Designing an antibody against a DUF3297 family protein

This site on a DUF3297 family protein from Burkholderiales poses a mixed chemical problem. Greasy side chains lie beside polar strand backbone and loops carrying both kinds of charge. A binder has to cover the oily surface while making up for the water it strips from the polar groups nearby.

Target sequence: MNGTTQLPPLPDRLSIDPRSPHHVAAVFEHDVGIRLNDKERQDVEEYCISEGWIKVPAGKTLDRKGHPLLIKLKGKVEAFYR

Starting antibody Fv: VH: EVQLVESGGGLVQPGGSLRLSCAASGFSSRRLNIHWVRQAPGKGLEWVAYINKYEGIISYADSVKGRFTISADTSKNTAYLQMNSLRAEDTAVYYCARGLGGFSSLRRRGHERSFVYWGQGTLVTVSS VL: DIQMTQSPSSLSASVGDRVTITCRASQSIYDYLAWYQQKPGKAPKLLIYSADILKSGVPSRFSGSRSGTDFTLTISSLQPEDFATYYCQQFYSLPVTFGQGTKVEIK

This is the structural model for those sequences.
């Protein structure tokens, strides 16, 4: 009925990294889609809508903790629940 | 809230078949991604199968490959495990489980494979 | 496949004890390791993921650590509700694999 579809608001900035101050666990109970310049991206690690960027892996390189090295791509960012 | 409910367990003879269901609620049906994990009586946990309907990904443990088929019906928000050619060693409680969600690809960081949500399990007994 | 070797298989402890459970991966899994608690007749419950991140709502007496391919779950002061079986699980790659479990019993 209701309550099962009460989704938390998507924040302006959100990171998949649970150690980031921009990680919001309640949002990640659900899947989040990201478009950069109206094109859906499959490789997003963090976004910021107001500053207009996403962070994506810079290739296949991982750090010592197994986390990808990230680069920032600028553009129009849209976030949505899948 | 996310809830997972298994059904379809029961007693079956070796060589027989059963179909398990995992009904999910509290998330979008278009993103139905479900793991099956089993536990034989008195034993540890064993991953069995995975479906990610959004990514079109299906994967099986070697022990069940060729005998089990995982599928999903997004209109019913339900995943299924069709178990054929059952053996005594398939006797277990079968859990469906789901990890944390992510941005777009569940394979990238692996966090989707650490199971936050579990059903209560359904018992499958394979015995003569 | 990545084998997870968990030790000990069981232990006896008293309320208030510090309990340590270890898990070794057969290859590098970085920090892609989770810890679960399971009580009889219940589904497993996620305690820790990414080696040392405490799941929301889990008491702070639980902690995790990593040294190379060796991972440790620590309960700093064992409580009556902590008597359970504990499993580690790697989530670096499919098939995901679990340790064989550690049963923590009342002494």
């Amino acid at each position: 009925m209701n309550g099962t579809t009460q989704l938390p608001p998507l924040p302006d900035r959100l990171s998949i990294d649970p150690r980031s101050p921009h990680h919001v666990a309640a949002v990640f109970e659900h899947d989040v889609g990201i478009r950069l310049n109206d094109k859906e991206r499959q490789d997003v690690e963090e976004y910021c809508i107001s500053e207009g960027w996403i962070k994506v892996p810079a290739g296949k390189t991982l750090d010592r903790k197994g986390h990808p090295l990230l680069i920032k791509l600028k553009g129009k960012v849209e976030a949505f629940y899948r | 809230e996310v809830q997972l409910v298994e059904s379809g367990g029961g007693l079956v003879q070796p060589g027989g078949s059963l179909r398990l269901s995992c009904a999910a609620s509290g998330f979008s049906s278009r993103r139905l991604n479900i793991h099956w994990v089993r536990q034989a009586p008195g034993k540890g946990l064993e991953w069995v199968a995975y479906i990610n309907k959004y990514e079109g990904i299906i994967s099986y443990a070697d022990s069940v490959k060729g005998r089990f088929t995982i599928s999903a019906d997004t209109s019913k928000n339900t995943a299924y495990l069709q178990m054929n050619s059952l053996r005594a060693e398939d006797t277990a409680v079968y859990y469906c489980a789901r990890g944390l969600g992510g941005f777009s690809s569940l394979r990238r960081r692996g966090h989707e494979r650490s199971f936050v949500y579990w059903g209560q399990g359904t018992l499958v007994t394979v015995s003569s | 496949d990545i084998q997870m070797t968990q030790s000990p298989s069981s232990l006896s402890a008293s309320v208030g004890d510090r309990v340590t459970i270890t898990c070794r991966a057969s290859q590098s899994i970085y920090d892609y390791l989770a810890w679960y608690q399971q009580k009889p007749g219940k589904a497993p419950k996620l305690l820790i993921y990414s080696a040392d991140i405490l799941k929301s709502g889990v008491p702070s007496r639980f902690s995790g650590s990593r040294s190379g391919t060796d991972f440790t779950l620590t309960i700093s002061s064992l409580q009556p509700e902590d008597f359970a079986t504990y499993y580690c699980q790697q989530f670096y790659s499919l098939p995901v694999t679990f340790g064989q479990g550690t049963k923590v019993e009342i002494k």

All structures and binding effects here come from computation, not from experiments. Numbering runs sequentially along each chain. Antibody residues are marked heavy or light, and all others belong to the target. Each candidate is built on the template, the best design so far, and compared with it.

Q: How would heavy S104W + light D52Y change the interaction with the target?

A: It is predicted to weaken it, so the template stays. Heavy Ser104 in CDR-H3 hydrogen bonds to target Arg82, and light Asp52 in CDR-L2 forms a salt bridge with target Arg19. With aromatic rings in both places, no reliable binding arrangement emerges, perhaps because those polar pairings are lost.

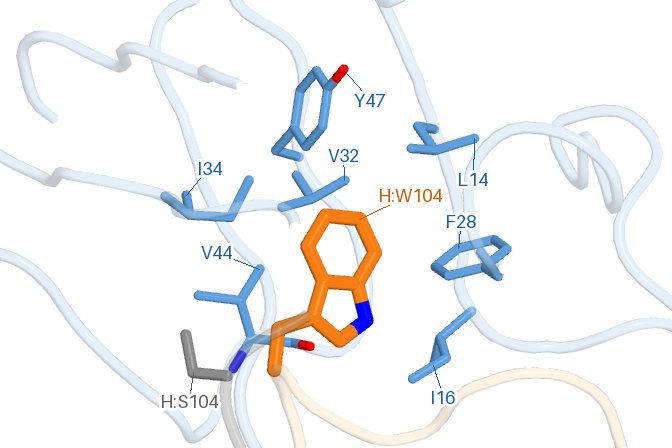
Heavy S104W with target Phe28, Val32 and Tyr47, showing the old side chain in gray, the new in orange and the target's residues in blue. The close-ups each come from a single predicted structure, whose polar contacts are dashed; the text follows the consensus of the predictions, so the two can differ.

Q: What is your best estimate of whether heavy F103S + light D31E strengthens, weakens or preserves binding?

A: Strengthens, by this prediction, and it becomes the template. Heavy Phe103 fills a hydrophobic patch around target Phe28, Val32, Ile34 and Tyr47. Serine instead hydrogen bonds to the Val32 backbone, and the antibody repositions. Light Glu31 keeps the Arg19 salt bridge and trades a hydrogen bond to His67 for contact with Lys65. The new seating may be what repays the loss of the ring.

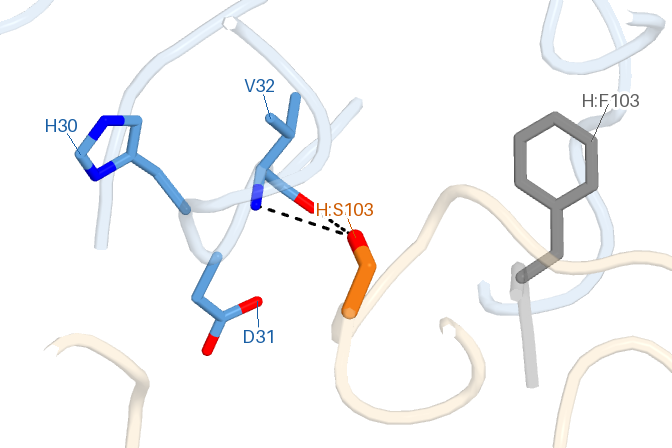
Heavy F103S near target Asp31 and Val32, with the old binder overlaid on the new pose.

Q: Good or bad for binding: heavy F27H + heavy L100R?

A: Bad, as modelled. Heavy His27 in CDR-H1 gains contact with His30, but heavy Arg100 finds no partner where leucine grazed Phe28. Heavy Ser28 also loses its hydrogen bond to target Asp31, which may contribute.

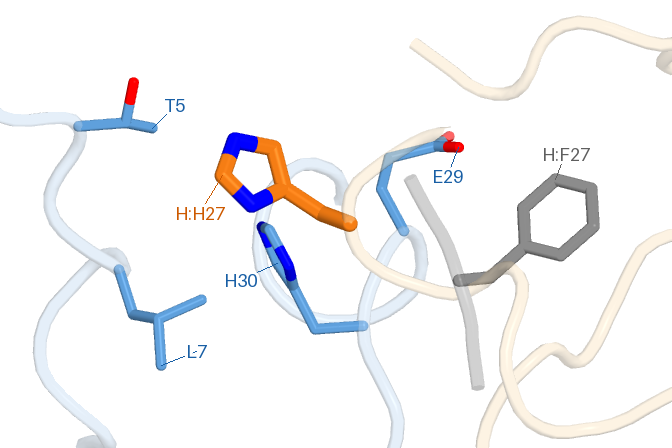
Heavy F27H near target Glu29 and His30.

Q: What effect does heavy G102S + light Y32F have on affinity?

A: No discernible effect is predicted, and the template stays. Heavy Ser102 makes no lasting contact where glycine brushed target Asp31. Light Phe32 lacks the hydroxyl that bonded to the Gly66 backbone, but rests against Gly66 and His67, suggesting that the ring is enough.

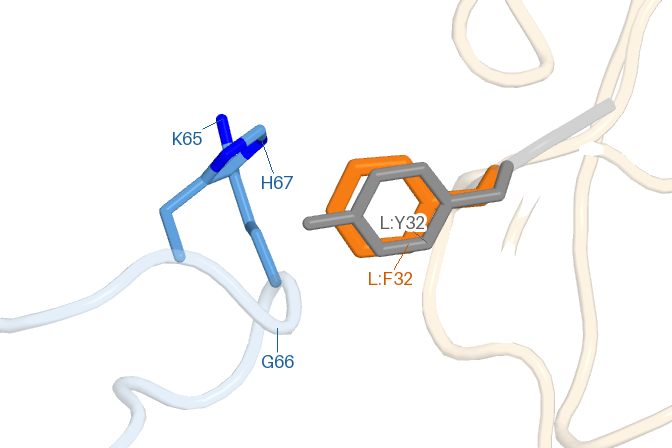
Light Y32F near target Gly66 and His67.

Q: How would light Y30L + light D52L change the interaction?

A: It would be expected to weaken it. In CDR-L1, light Tyr30 covers Lys65 and Gly66, whereas leucine reaches only Gly66. Light Leu52 has no charge to sustain the Arg19 salt bridge. Either loss could be responsible.

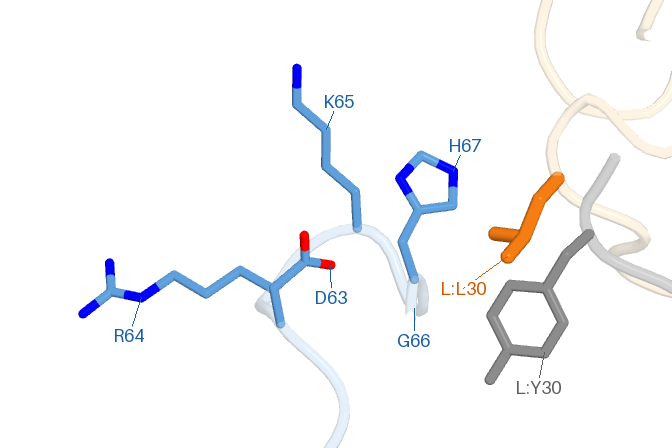
Light Y30L near target Lys65 and Gly66.

Q: Does heavy R30N + heavy L106G strengthen, weaken or preserve binding?

A: Weakens greatly, by this prediction, leaving no trustworthy pose. In the template, heavy Leu106 sits against Phe28, Val32, Ile34 and Val44, the patch heavy Phe103 once occupied. Glycine has no side chain to bury there, which probably outweighs any relief from removing the charge of heavy Arg30 beside target Arg82.

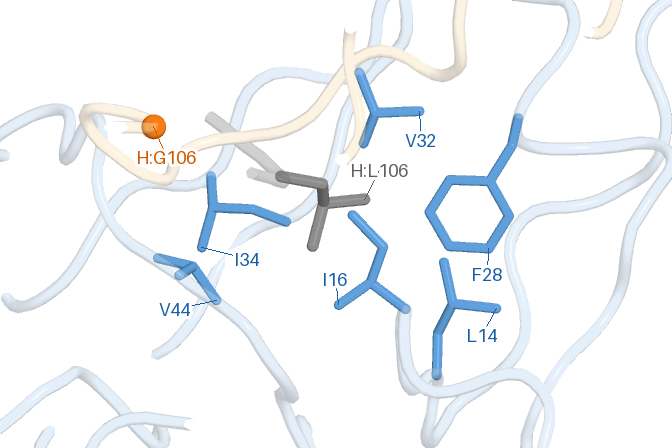
Heavy L106G overlaid on the template pose, near target Phe28, Ile34 and Val44.

Q: Good or bad for binding: heavy S105T + heavy R107F?

A: Very bad, as computed. Heavy Ser105 makes backbone hydrogen bonds with Val32 and Val44, while heavy Arg107 bonds to the backbone of Gln42 and Val44. A branched threonine or a rigid ring may disturb this close fit, though the candidate's placement is too uncertain to tell.

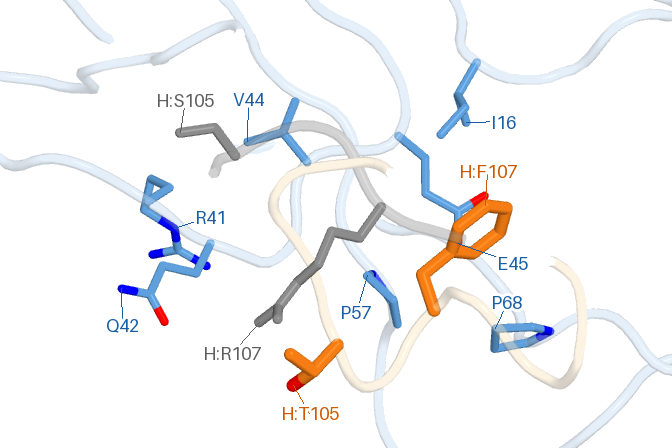
Heavy S105T + heavy R107F overlaid on the template pose, near target Gln42 and Val44.

Q: How does heavy R108Q + light I53Y affect affinity?

A: Predicted affinity is about the same, so neither mutation is kept. Heavy Gln108 gives up arginine's salt bridges with Asp17 and Glu45. Light Tyr53 retains packing against Pro18 and Arg19 and adds a hydrogen bond to the Pro18 backbone. This and new CDR-H3 bonds to the target backbone may offset the loss.

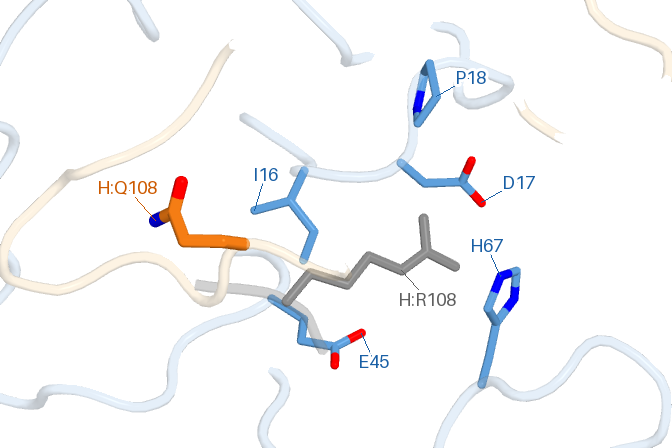
Heavy R108Q near target Asp17, Glu45 and His67.

Q: How would heavy L100F + heavy S104F change the interaction?

A: It is predicted to weaken it sharply, with no dependable pose. Heavy Leu100 only skims Phe28, but heavy Ser104 hydrogen bonds to target Asp31 and Arg82. Phenylalanine has no hydroxyl to offer these charged partners and may also crowd them.

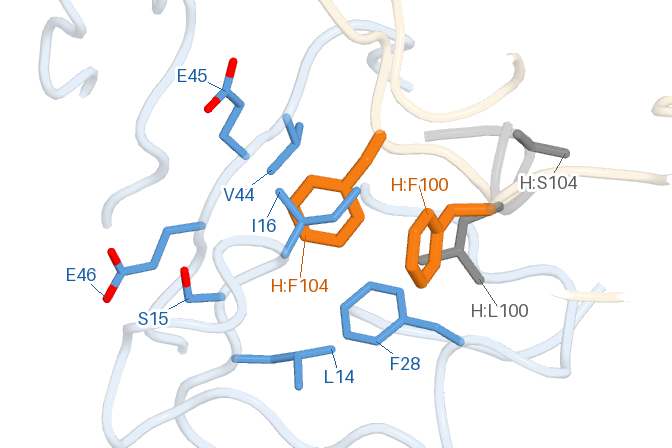
Heavy L100F + heavy S104F overlaid on the template pose, with target Ile16, Phe28 and Val44.

Q: By your best estimate, does light E31D + light I53V strengthen, weaken or preserve binding?

A: Weakens, as modelled. Light Asp31 keeps the Arg19 salt bridge and exchanges Lys65 contact for a bond to His67. The smaller light Val53 touches Pro18 but no longer Arg19, and light Tyr49 loses Pro18. Thinner packing on this target loop is a plausible cause.

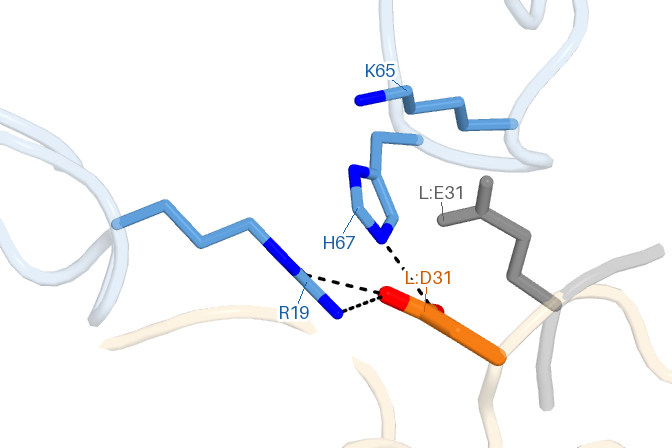
Light E31D near target Arg19, Lys65 and His67.

Q: Good or bad for binding: heavy S103I + light S50G?

A: Very bad, by prediction, and no clear binding mode appears. Isoleucine cannot reproduce the side-chain hydrogen bond from heavy Ser103 to the Val32 backbone. Light Ser50 bonds to Arg19 through its backbone, which glycine retains, although extra flexibility might loosen that contact.

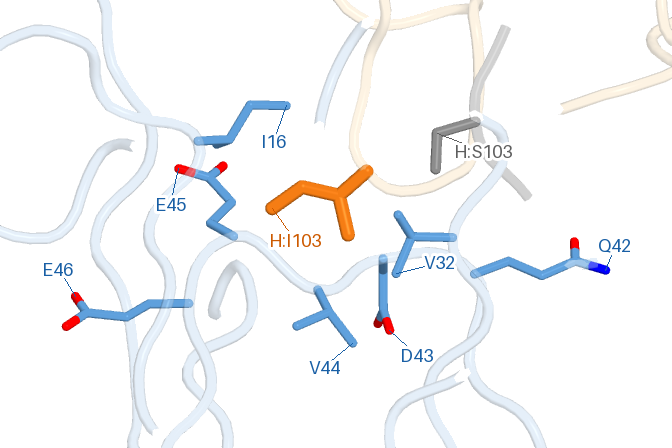
Heavy S103I overlaid on the template pose, with target Val32, Gln42 and Val44.

Q: What does heavy G26K + light Y32N do to affinity?

A: Computed affinity decreases. Heavy Lys26 finds no partner where glycine grazed Glu29. Light Asn32 loses both the packing and the hydrogen bond at Gly66. Since phenylalanine appears tolerated here, the missing ring is the likelier problem.

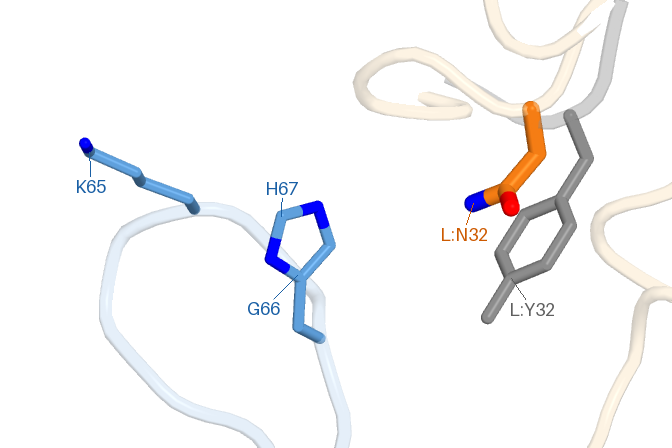
Light Y32N near target Gly66 and His67.

Q: How would heavy G102S + heavy L106F change the interaction?

A: It is predicted to strengthen it, and both mutations enter the template. Heavy Phe106 keeps leucine's contacts and extends to Leu14, Ile16, Glu45 and Tyr47. Heavy Ser102 again has no stable contact, so fuller coverage of the hydrophobic patch is the likely explanation, though neither mutation is tested alone.

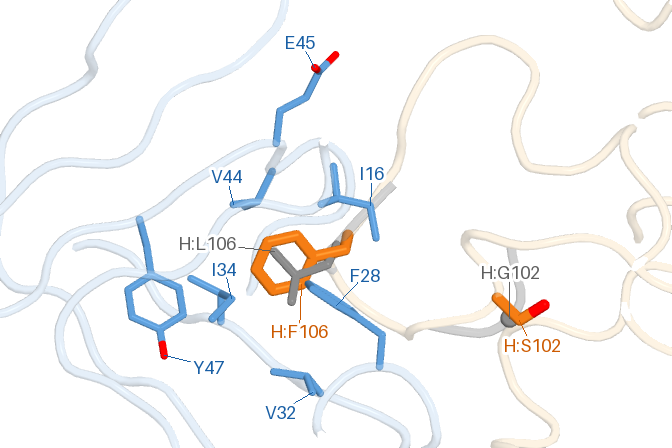
Heavy G102S + heavy L106F with target Ile16, Phe28 and Tyr47.

Q: Would heavy G101N + heavy H111L strengthen, weaken or preserve binding?

A: Weakens greatly, by this prediction. Heavy Asn101 gains a hydrogen bond to Glu29, but heavy Leu111 holds only Pro18, where histidine also reached Ile16. Heavy Arg108 loses packing against Ile16 and Asp17, suggesting a wider disturbance of CDR-H3.

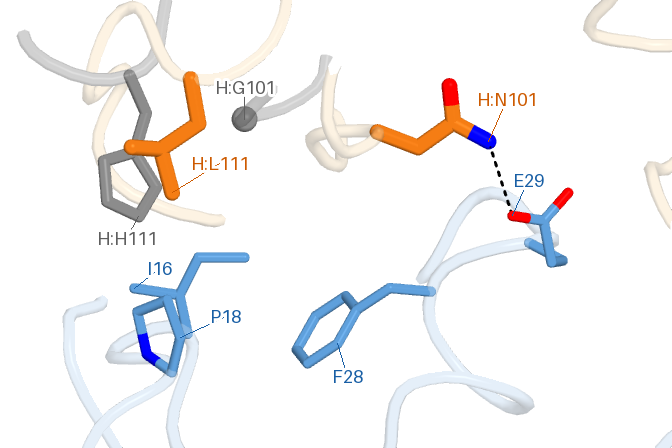
Heavy G101N + heavy H111L with target Ile16, Pro18 and Glu29.

Q: Good or bad for binding: heavy S104V + heavy G110D?

A: Bad, as computed. Heavy Val104 lies against Gln42 and Arg82 but lacks serine's side-chain bonds to target Asp31 and Arg82. Heavy Ser105 and heavy Arg107 lose backbone bonds too. A new contact between heavy Asp110 and Pro18 apparently cannot compensate.

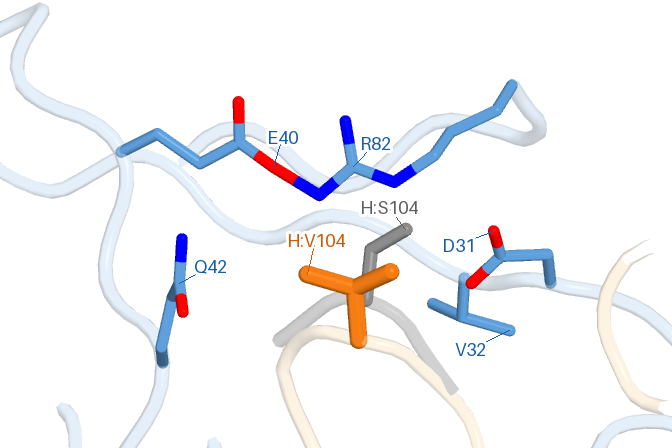
Heavy S104V near target Asp31, Gln42 and Arg82.

Q: What effect does heavy S104T + heavy F106D have on affinity?

A: Predicted affinity falls steeply, and the antibody shifts. Heavy Asp106 makes none of the ring's contacts, probably because burying a charge in the greasy patch is costly. Heavy Thr104, despite its hydroxyl, loses the bonds to target Asp31 and Arg82.

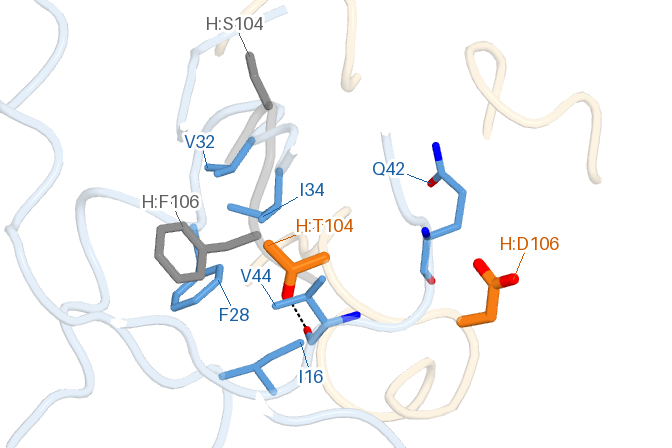
Heavy S104T + heavy F106D with target Phe28, Ile34 and Gln42, the old binder overlaid on the new pose.

Q: How would heavy G101N + light E31D change the interaction?

A: It is expected to strengthen it, and the pair is kept. Heavy Asn101, like glycine, has no persistent target contact, while light Asp31 keeps the Arg19 salt bridge and loses Lys65. The contacts do not explain the gain. Both mutations appear in weaker candidates above, so context seems to matter.

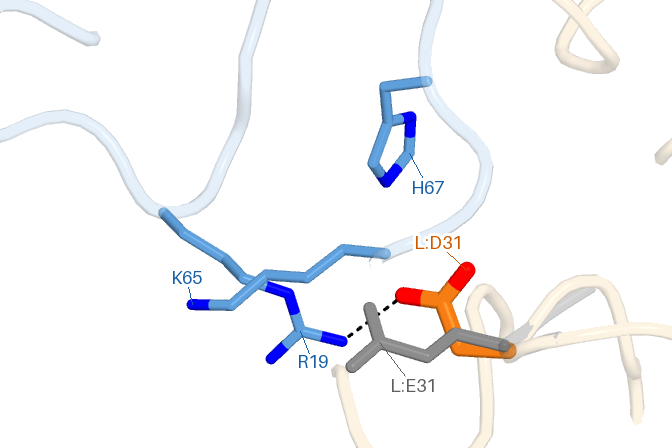
Light E31D with target Arg19, Lys65 and His67.

This candidate is the best overall, with a confidently modelled interface and far better predicted binding than the start. It carries heavy G101N + G102S + F103S + L106F, and its light chain is back to the original.

Final design: VH: EVQLVESGGGLVQPGGSLRLSCAASGFSSRRLNIHWVRQAPGKGLEWVAYINKYEGIISYADSVKGRFTISADTSKNTAYLQMNSLRAEDTAVYYCARGLNSSSSFRRRGHERSFVYWGQGTLVTVSS VL: DIQMTQSPSSLSASVGDRVTITCRASQSIYDYLAWYQQKPGKAPKLLIYSADILKSGVPSRFSGSRSGTDFTLTISSLQPEDFATYYCQQFYSLPVTFGQGTKVEIK

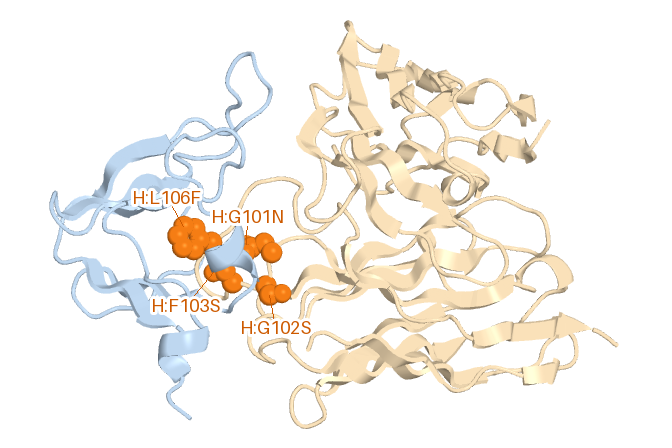
The final complex, with the target in pale blue, the binder in pale orange and side chains that differ from the start as orange spheres.

What does this target want? The predictions favor a CDR-H3 with a large hydrophobic side chain at heavy 106, phenylalanine being the best tried, covering the patch around target Phe28, Ile34 and Tyr47. Beside it they favor small serines at heavy 103, 104 and 105, which hydrogen bond to the target backbone and to target Asp31 and Arg82. Heavy Arg107 continues the backbone pairing, while the salt bridges of heavy Arg108 appear replaceable.

On the light chain, they favor acids at 31 and 52 around target Arg19, aromatic rings at light 30 and 32 against Gly66, and enough bulk at light 53 to span Pro18 and Arg19. They disfavor glycine or aspartate at heavy 106, bulky or branched replacements for the serines, and loss of the acid at light 52. Because every mutation is tested in a pair, these preferences remain inferences.